The target is Mini-ribonuclease 3 from Clostridia, possibly a single domain of the protein.

Target sequence: MQKEEPVFAHLSKEEVDLLSPLVWAYIGDVVYELWVRLNVVSSQQSQVGKLHQESVKHVRAQAQASLLTDLEVFLTEEEKEIVRRGRNARPGSIPKNASVMTYRYSTAFESLIGYLFLTEQYYRLNEILDLADKILFAKS

Starting nanobody, numbered sequentially along the chain: QVQLQESGGGLVQPGGSLRLSCAASGSIRIIISMGWYRQPPGKQREWVATINILGITNYADSVKGRFAISRDNAKNTVYLQMNDLKPEDTAVYYCNALKLFLDSWGQGTQVTVSS

Structure prediction before any mutation:
Amino acid sequence: MQKEEPVFAHLSKEEVDLLSPLVWAYIGDVVYELWVRLNVVSSQQSQVGKLHQESVKHVRAQAQASLLTDLEVFLTEEEKEIVRRGRNARPGSIPKNASVMTYRYSTAFESLIGYLFLTEQYYRLNEILDLADKILFAKS
Amino acid sequence: QVQLQESGGGLVQPGGSLRLSCAASGSIRIIISMGWYRQPPGKQREWVATINILGITNYADSVKGRFAISRDNAKNTVYLQMNDLKPEDTAVYYCNALKLFLDSWGQGTQVTVSS
């Protein structure tokens, strides 16, 4: 069985490269959230309260920042550049009492996920998510 | 990624039974669904059965009541029990595993139903 026509609108790699890293993160946010929710459902240990808690954005950003730190040794040079650009992208505002580094690293992680999805690197996307899953499991 | 190895195919007489196995290895933690497809001689690959992440099973109309898909999570293996086999069930049977935006396929196992 081979791939059929894409279900989603197709962007060339060149078109994706021209997008802001914040756009990559915008997409990566949703892709990662989908993965988190599938992971919780597949564990058969999920409860409604636990699902809700794991979706809380602040807690998720802290987890993503920690994940990125652990993932960096496994990234290609191109992926490290994507992470760097995501980390350095400046949103319009950051909550005054929030850790700036946590949100920058969270954005960098989401940029990586979004970039891999937008460039249709699904094999690599799943490798990164499998590594993330192993890291999260080891810490639980 | 996910590596899939099918086994259990062979030659069987009409009315007979076979049990196909598909062992999954590699990056297997989050598999959304696993299933079986078949490619009859000279025809396109067609869906046979699926078992999803919740354990819900679905079947093609042509095999309902005769085939049963099941999963052993401890062994990361999916089975297809095929009963009351007919000559039209002759095909190469392929195991499929769906992860996020990517599926993986086994190499296939031949099932031949011949009188």

All structures here are computed, and every effect on binding comes from a calculation on the modelled interface, not from an experiment.

## Variant 1: I53F, L100V, F101R

With I53F, L100V and F101R, the binder is predicted to hold the target less firmly than the starting design does. In that design, I53 in CDR2 rests against the target's S42. In CDR3, L100 meets target L34 and W35 and makes a backbone hydrogen bond to N126, while F101 lies against target F117, Y122 and L125.

The variant cannot be placed with confidence, so its contacts are unknown. Shortening the leucine and putting a charge on a hydrophobic patch are both plausible costs. The starting design remains the incumbent, the best design so far.

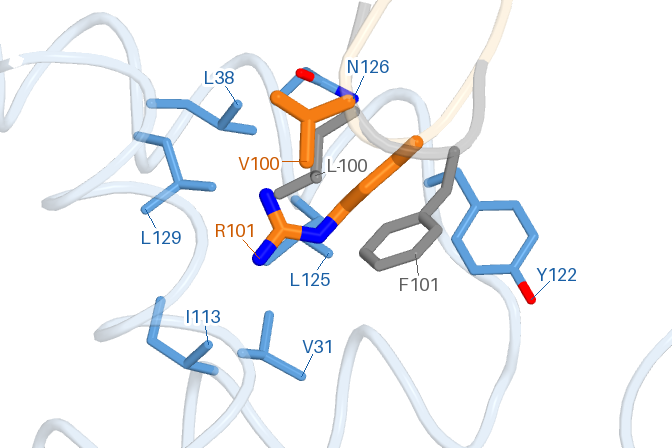
F101R and L100V laid onto the earlier pose near target V31, L38, Y122 and L125, with old side chains gray, new ones orange and target residues blue. Only one of the repeated predictions is pictured each time, with dashes for its possible hydrogen bonds; the description keeps to bonds found in a majority of the models.

## Variant 2: S27E, R29K, L100F

The S27E, R29K, L100F variant's affinity is estimated to be higher than the incumbent's. F100 keeps the leucine's contacts with target L34 and W35 and adds V31, L38, L125 and L129, although the backbone hydrogen bond to N126 drops out. Its neighbor F101 also reaches target L34. The larger ring appears to fill a hydrophobic pocket between helices more completely.

In CDR1, E27 trades serine's hydrogen bond to target D130 for a salt bridge with K134, while sitting close to D130's like charge. K29 keeps the salt bridge to target D133 but loses arginine's hydrogen bond to N39. F100 is the likeliest source of the gain, though it is not isolated. All three mutations carry forward.

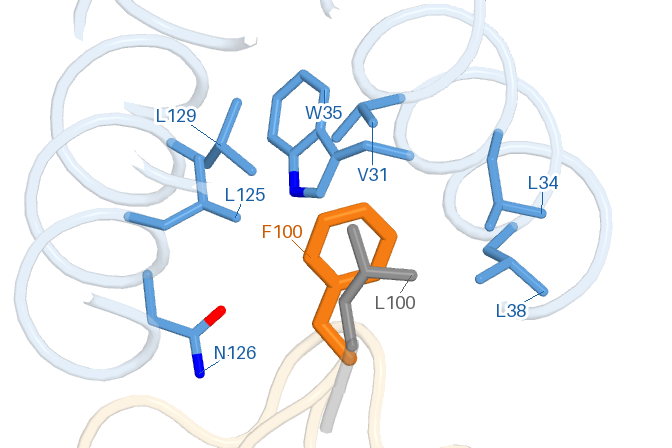
L100F among target V31, L34, W35, L38, L125 and L129.

## Variant 3: I28T, L102N, D103R

Consider I28T, L102N and D103R. Relative to the incumbent, predicted affinity is sharply lowered, and no reliable pose emerges. The binder's I28 and D103 have no steady target contact, whereas L102 lies against target Y122 and Y123. Asparagine may cover those rings poorly, or the charge reversal at 103 may disturb CDR3. The incumbent stays.

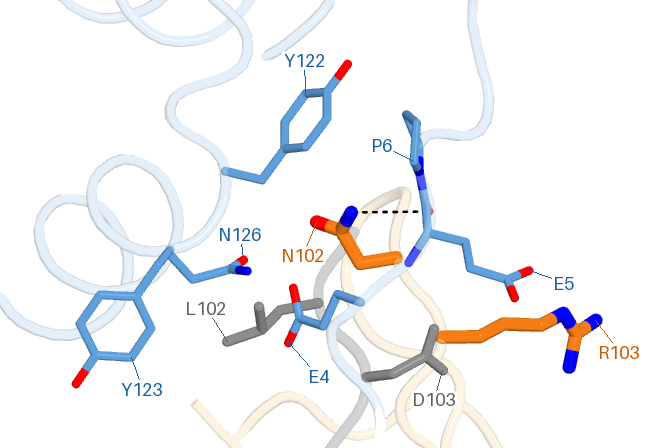
L102N and D103R with target E4, E5, Y122, Y123 and N126.

## Variant 4: K29F, F100Y, F101Y

With K29F, F100Y and F101Y, the modelled binder holds the target far less firmly, and its placement is uncertain. Phenylalanine at 29 cannot form the salt bridge to target D133. Each tyrosine adds a hydroxyl to a CDR3 ring in largely hydrophobic surroundings, where it may lack room or a hydrogen-bonding partner. None is kept.

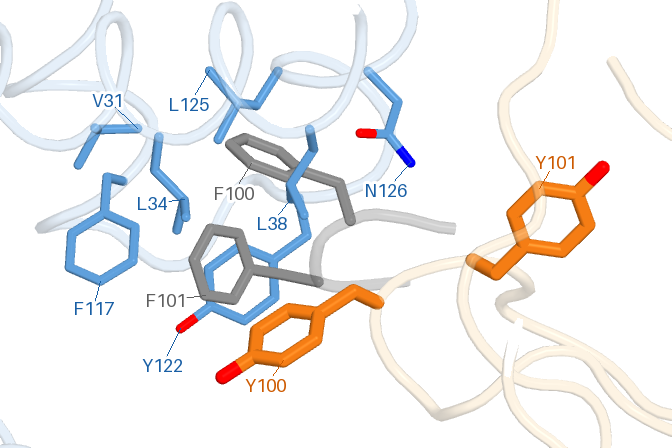
F100Y and F101Y laid onto the earlier pose beside target V31, L34, L38, F117 and Y122.

## Variant 5: I30F, F100Y, F101L

The affinity of the I30F, F100Y, F101L variant is estimated to be far below the incumbent's. The incumbent's I30 in CDR1 touches target W35, L38 and N39, sharing W35 and L38 with F100. Enlarging both side chains could crowd that spot, while leucine at 101 gives up aromatic contact with target F117 and Y122. Without a dependable pose these remain inferences, and the variant is dropped.

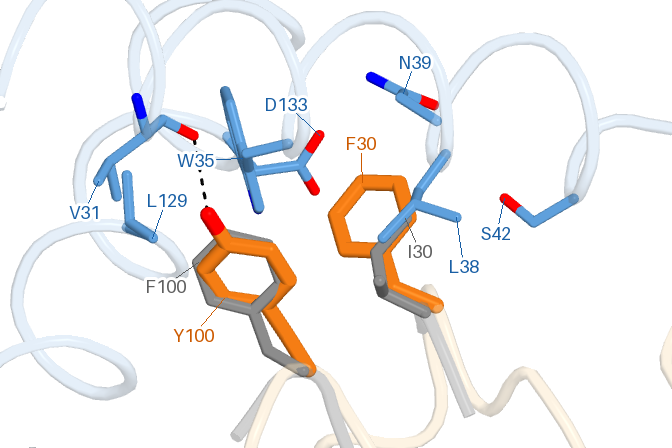
F100Y and I30F with target V31, W35, L38, N39 and L129.

## Variant 6: I53M, L102N

Consider I53M with L102N. Computed affinity falls far below the incumbent's, and the model finds no convincing arrangement. Methionine puts a longer, more flexible chain against target S42, and asparagine again replaces the leucine beside target Y122 and Y123. Its recurrence casts suspicion on L102N without clearing I53M. The incumbent stands.

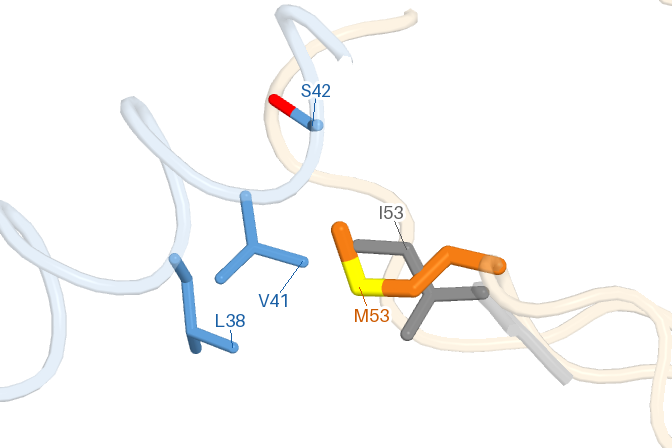
I53M laid onto the earlier pose near target L38, V41 and S42.

## Variant 7: I32T, L54Y, F101Y

With I32T, L54Y and F101Y, the binder is expected to grip the target much less firmly. The incumbent's I32 in CDR1 leans on target L38, and L54 in CDR2 only grazes target V41. Threonine offers L38 less nonpolar surface, and the tyrosines add bulk and polarity at 54 and 101. No trustworthy pose shows which matters, and the variant is set aside.

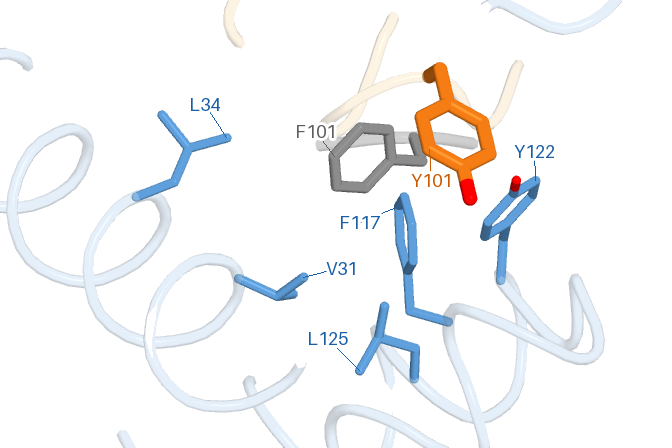
F101Y laid onto the earlier pose near target L34, F117, Y122 and L125.

## Variant 8: K99H, F100L, F101Y

The K99H, F100L, F101Y variant's estimated affinity is far lower than the incumbent's, with its binding mode unresolved. The incumbent's K99 in CDR3 forms a salt bridge with target D130 and lies along N126, to which it makes a backbone hydrogen bond. Histidine, shorter and mostly neutral, is a poor substitute in a salt bridge. Returning to leucine at 100 probably gives back pocket coverage, and 101 again carries a hydroxyl. Nothing carries forward.

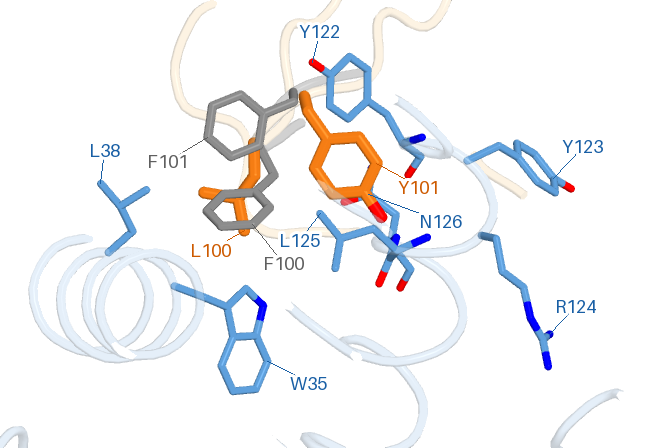
F100L and F101Y laid onto the earlier pose with target W35, L38, Y122, L125 and N126.

## Variant 9: L102N, D103R

Consider L102N and D103R on their own. Predicted affinity is greatly lowered, again without a credible pose. This is variant 3 minus I28T, so that earlier loss does not require the threonine. The CDR3 pair suffices, though altered contact with target Y122 and Y123 cannot be separated from the charge reversal next door. The incumbent is unchanged.

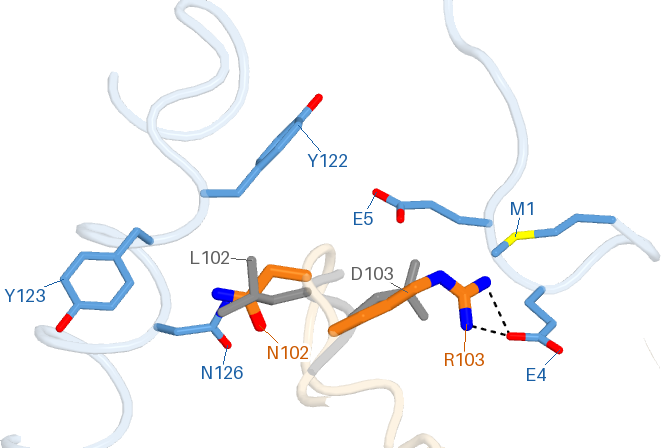
L102N and D103R with target M1, E4, E5, Y122 and Y123.

## Variant 10: K99L, F101W, L102F

With K99L, F101W and L102F, the binder's predicted hold is far weaker, and it cannot be docked reliably. Leucine removes the charge that pairs with target D130. The larger rings at 101 and 102 must both fit around target Y122 and may crowd each other. Extra hydrophobic bulk does not pay in this combination, and the incumbent stays.

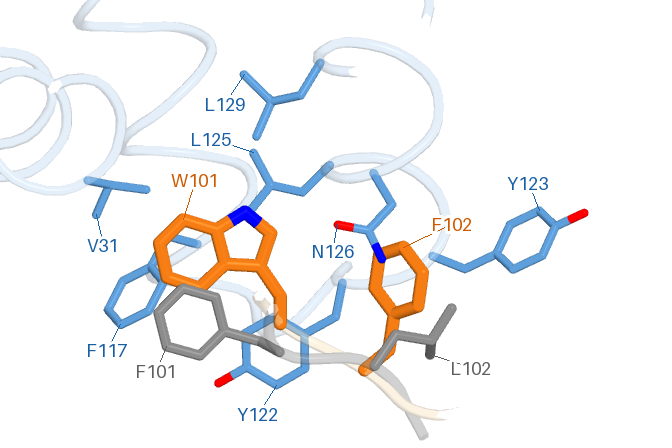
F101W and L102F laid onto the earlier pose near target F117, Y122, Y123 and L125.

## Variant 11: I30G, F101T

The affinity of the I30G, F101T variant is estimated to be much lower than the incumbent's, and its pose is doubtful. Glycine removes the side chain that meets target W35, L38 and N39, and may loosen CDR1. Threonine is too small to stand in for a ring against target L34, F117 and Y122. Lost hydrophobic contact is the natural reading, and neither mutation is kept.

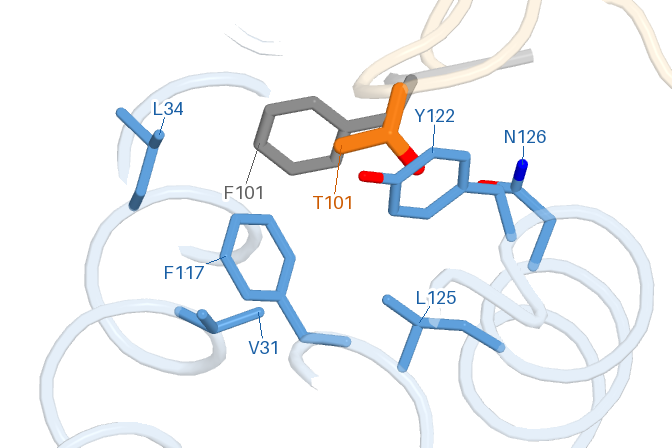
F101T with target L34, F117, Y122 and L125.

## Variant 12: I30V, T50D, S104I

Consider I30V, T50D and S104I. Relative to the incumbent, predicted affinity is raised. V30 keeps isoleucine's contacts with target W35, L38 and N39, so a smaller branched side chain appears sufficient. Positions 50 in CDR2 and 104 in CDR3 have no steady target contact before or after, while the binder's N73 newly touches target Q44. These contacts do not clearly explain the gain. The variant becomes the incumbent, with all three mutations.

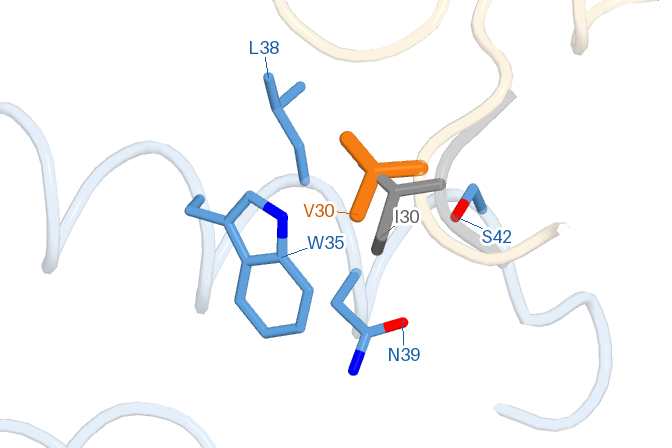
I30V beside target W35, L38, N39 and S42.

## Variant 13: N96R, F100Y, D103F

With N96R, F100Y and D103F, the binder is computed to hold the target far less firmly, in a shifted pose. Y100 hydrogen-bonds to target W35 and touches W35, N126 and L129, but loses phenylalanine's contacts with V31, L34, L38 and L125, along with the incumbent's backbone hydrogen bond to N126. F103 picks up target E4, R96 finds no steady partner, and the binder's N73 leaves target Q44.

A pocket that disfavors the hydroxyl would fit variants 4 and 5 too, although the other mutations could drive the shift. The incumbent stands.

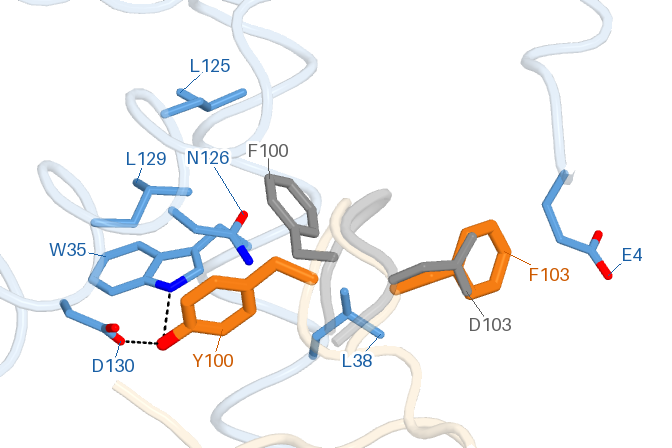
F100Y and D103F with target E4, W35, N126 and L129.

## Variant 14: I31G, I53T, F101Y

The I31G, I53T, F101Y variant's affinity is estimated to fall far short of the incumbent's, with no secure placement. In the incumbent, I31 brushes target S42, I53 meets V41 and S42, and F101 contacts F8, L34, F117 and Y122. Glycine and threonine reduce the nonpolar surface facing the S42 end of that helix. F101Y again accompanies a large loss, though never alone. The variant is dropped.

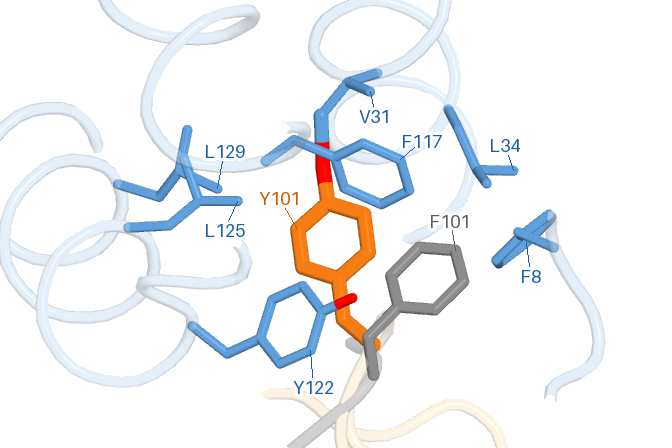
F101Y with target F8, L34, F117 and Y122.

## Variant 15: I28T, L102E

Consider I28T with L102E. The binder's predicted affinity rises above the incumbent's. T28, like the isoleucine, makes no steady target contact. E102 keeps leucine's contacts with target Y122 and Y123 and turns a simple contact with N126 into a hydrogen bond. Elsewhere, the binder's N73 loses target Q44, and F100 loses its backbone hydrogen bond to N126.

Polarity alone therefore seems unlikely to explain the losses with L102N. Glutamate's longer chain may lie along the tyrosines and still reach N126, which could be difficult for asparagine. Both mutations carry forward, with the credit undivided.

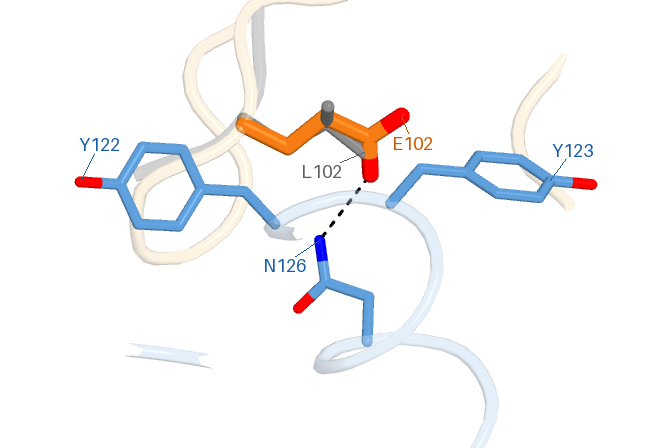
L102E with target Y122, Y123 and N126.

## Variant 16: F100R, F101L, E102N

With F100R, F101L and E102N, the binder is predicted to hold the target far less firmly, and no pose is convincing. Arginine brings a charge to the hydrophobic pocket around target L34, L38 and L125. Leucine removes the ring facing target F117 and Y122, and asparagine shortens the side chain that reaches N126. Any of these could contribute, and the incumbent stays.

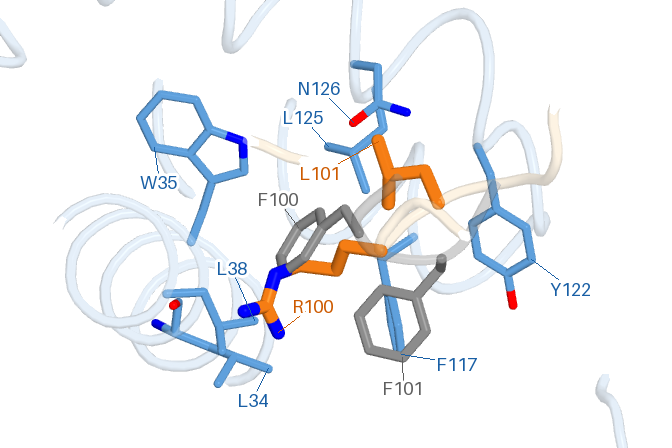
F100R and F101L laid onto the earlier pose among target L34, W35, L38, F117 and Y122.

## The final design and what the target favors

Variant 15 is the best overall, carrying S27E, I28T, R29K, I30V, T50D, L100F, L102E and S104I. Its predicted binding is far better than the starting design's, with moderate confidence in the modelled interface.

Final sequence: QVQLQESGGGLVQPGGSLRLSCAASGETKVIISMGWYRQPPGKQREWVADINILGITNYADSVKGRFAISRDNAKNTVYLQMNDLKPEDTAVYYCNALKFFEDIWGQGTQVTVSS

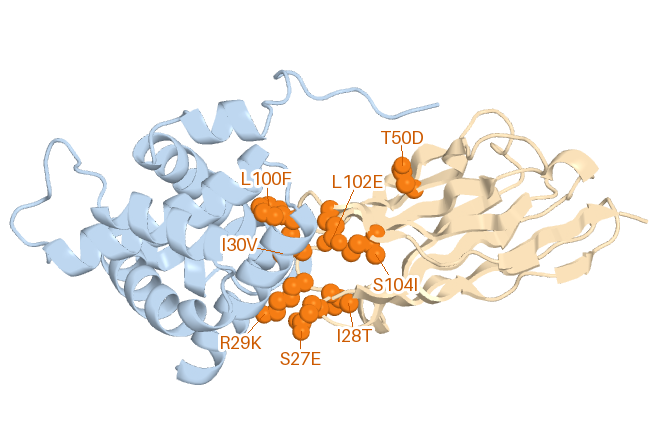
The final complex, with the target pale blue, the binder pale orange and side chains that differ from the start as orange spheres.

The predictions favor a CDR3 anchored by two phenylalanines: F100 among target V31, L34, W35, L38, L125 and L129, and F101 against L34, F117 and Y122. Beside them, they favor lysine at 99 for target D130 and glutamate at 102 for Y122, Y123 and N126. Modest aliphatic side chains at binder positions 30, 32 and 53 cover the target helix from W35 to V41. Around the edge, the binder's K29 pairs with target D133, E27 pairs with K134 despite nearby D130, and framework Q1 hydrogen-bonds to E127.

The predictions argue against tyrosine, charged or smaller side chains at 100 and 101, tryptophan at 101, asparagine at 102, and giving up the positive charges at 29 and 99. Every mutation is tested in combination, so these preferences are inferences, best supported where the same change recurs with different partners.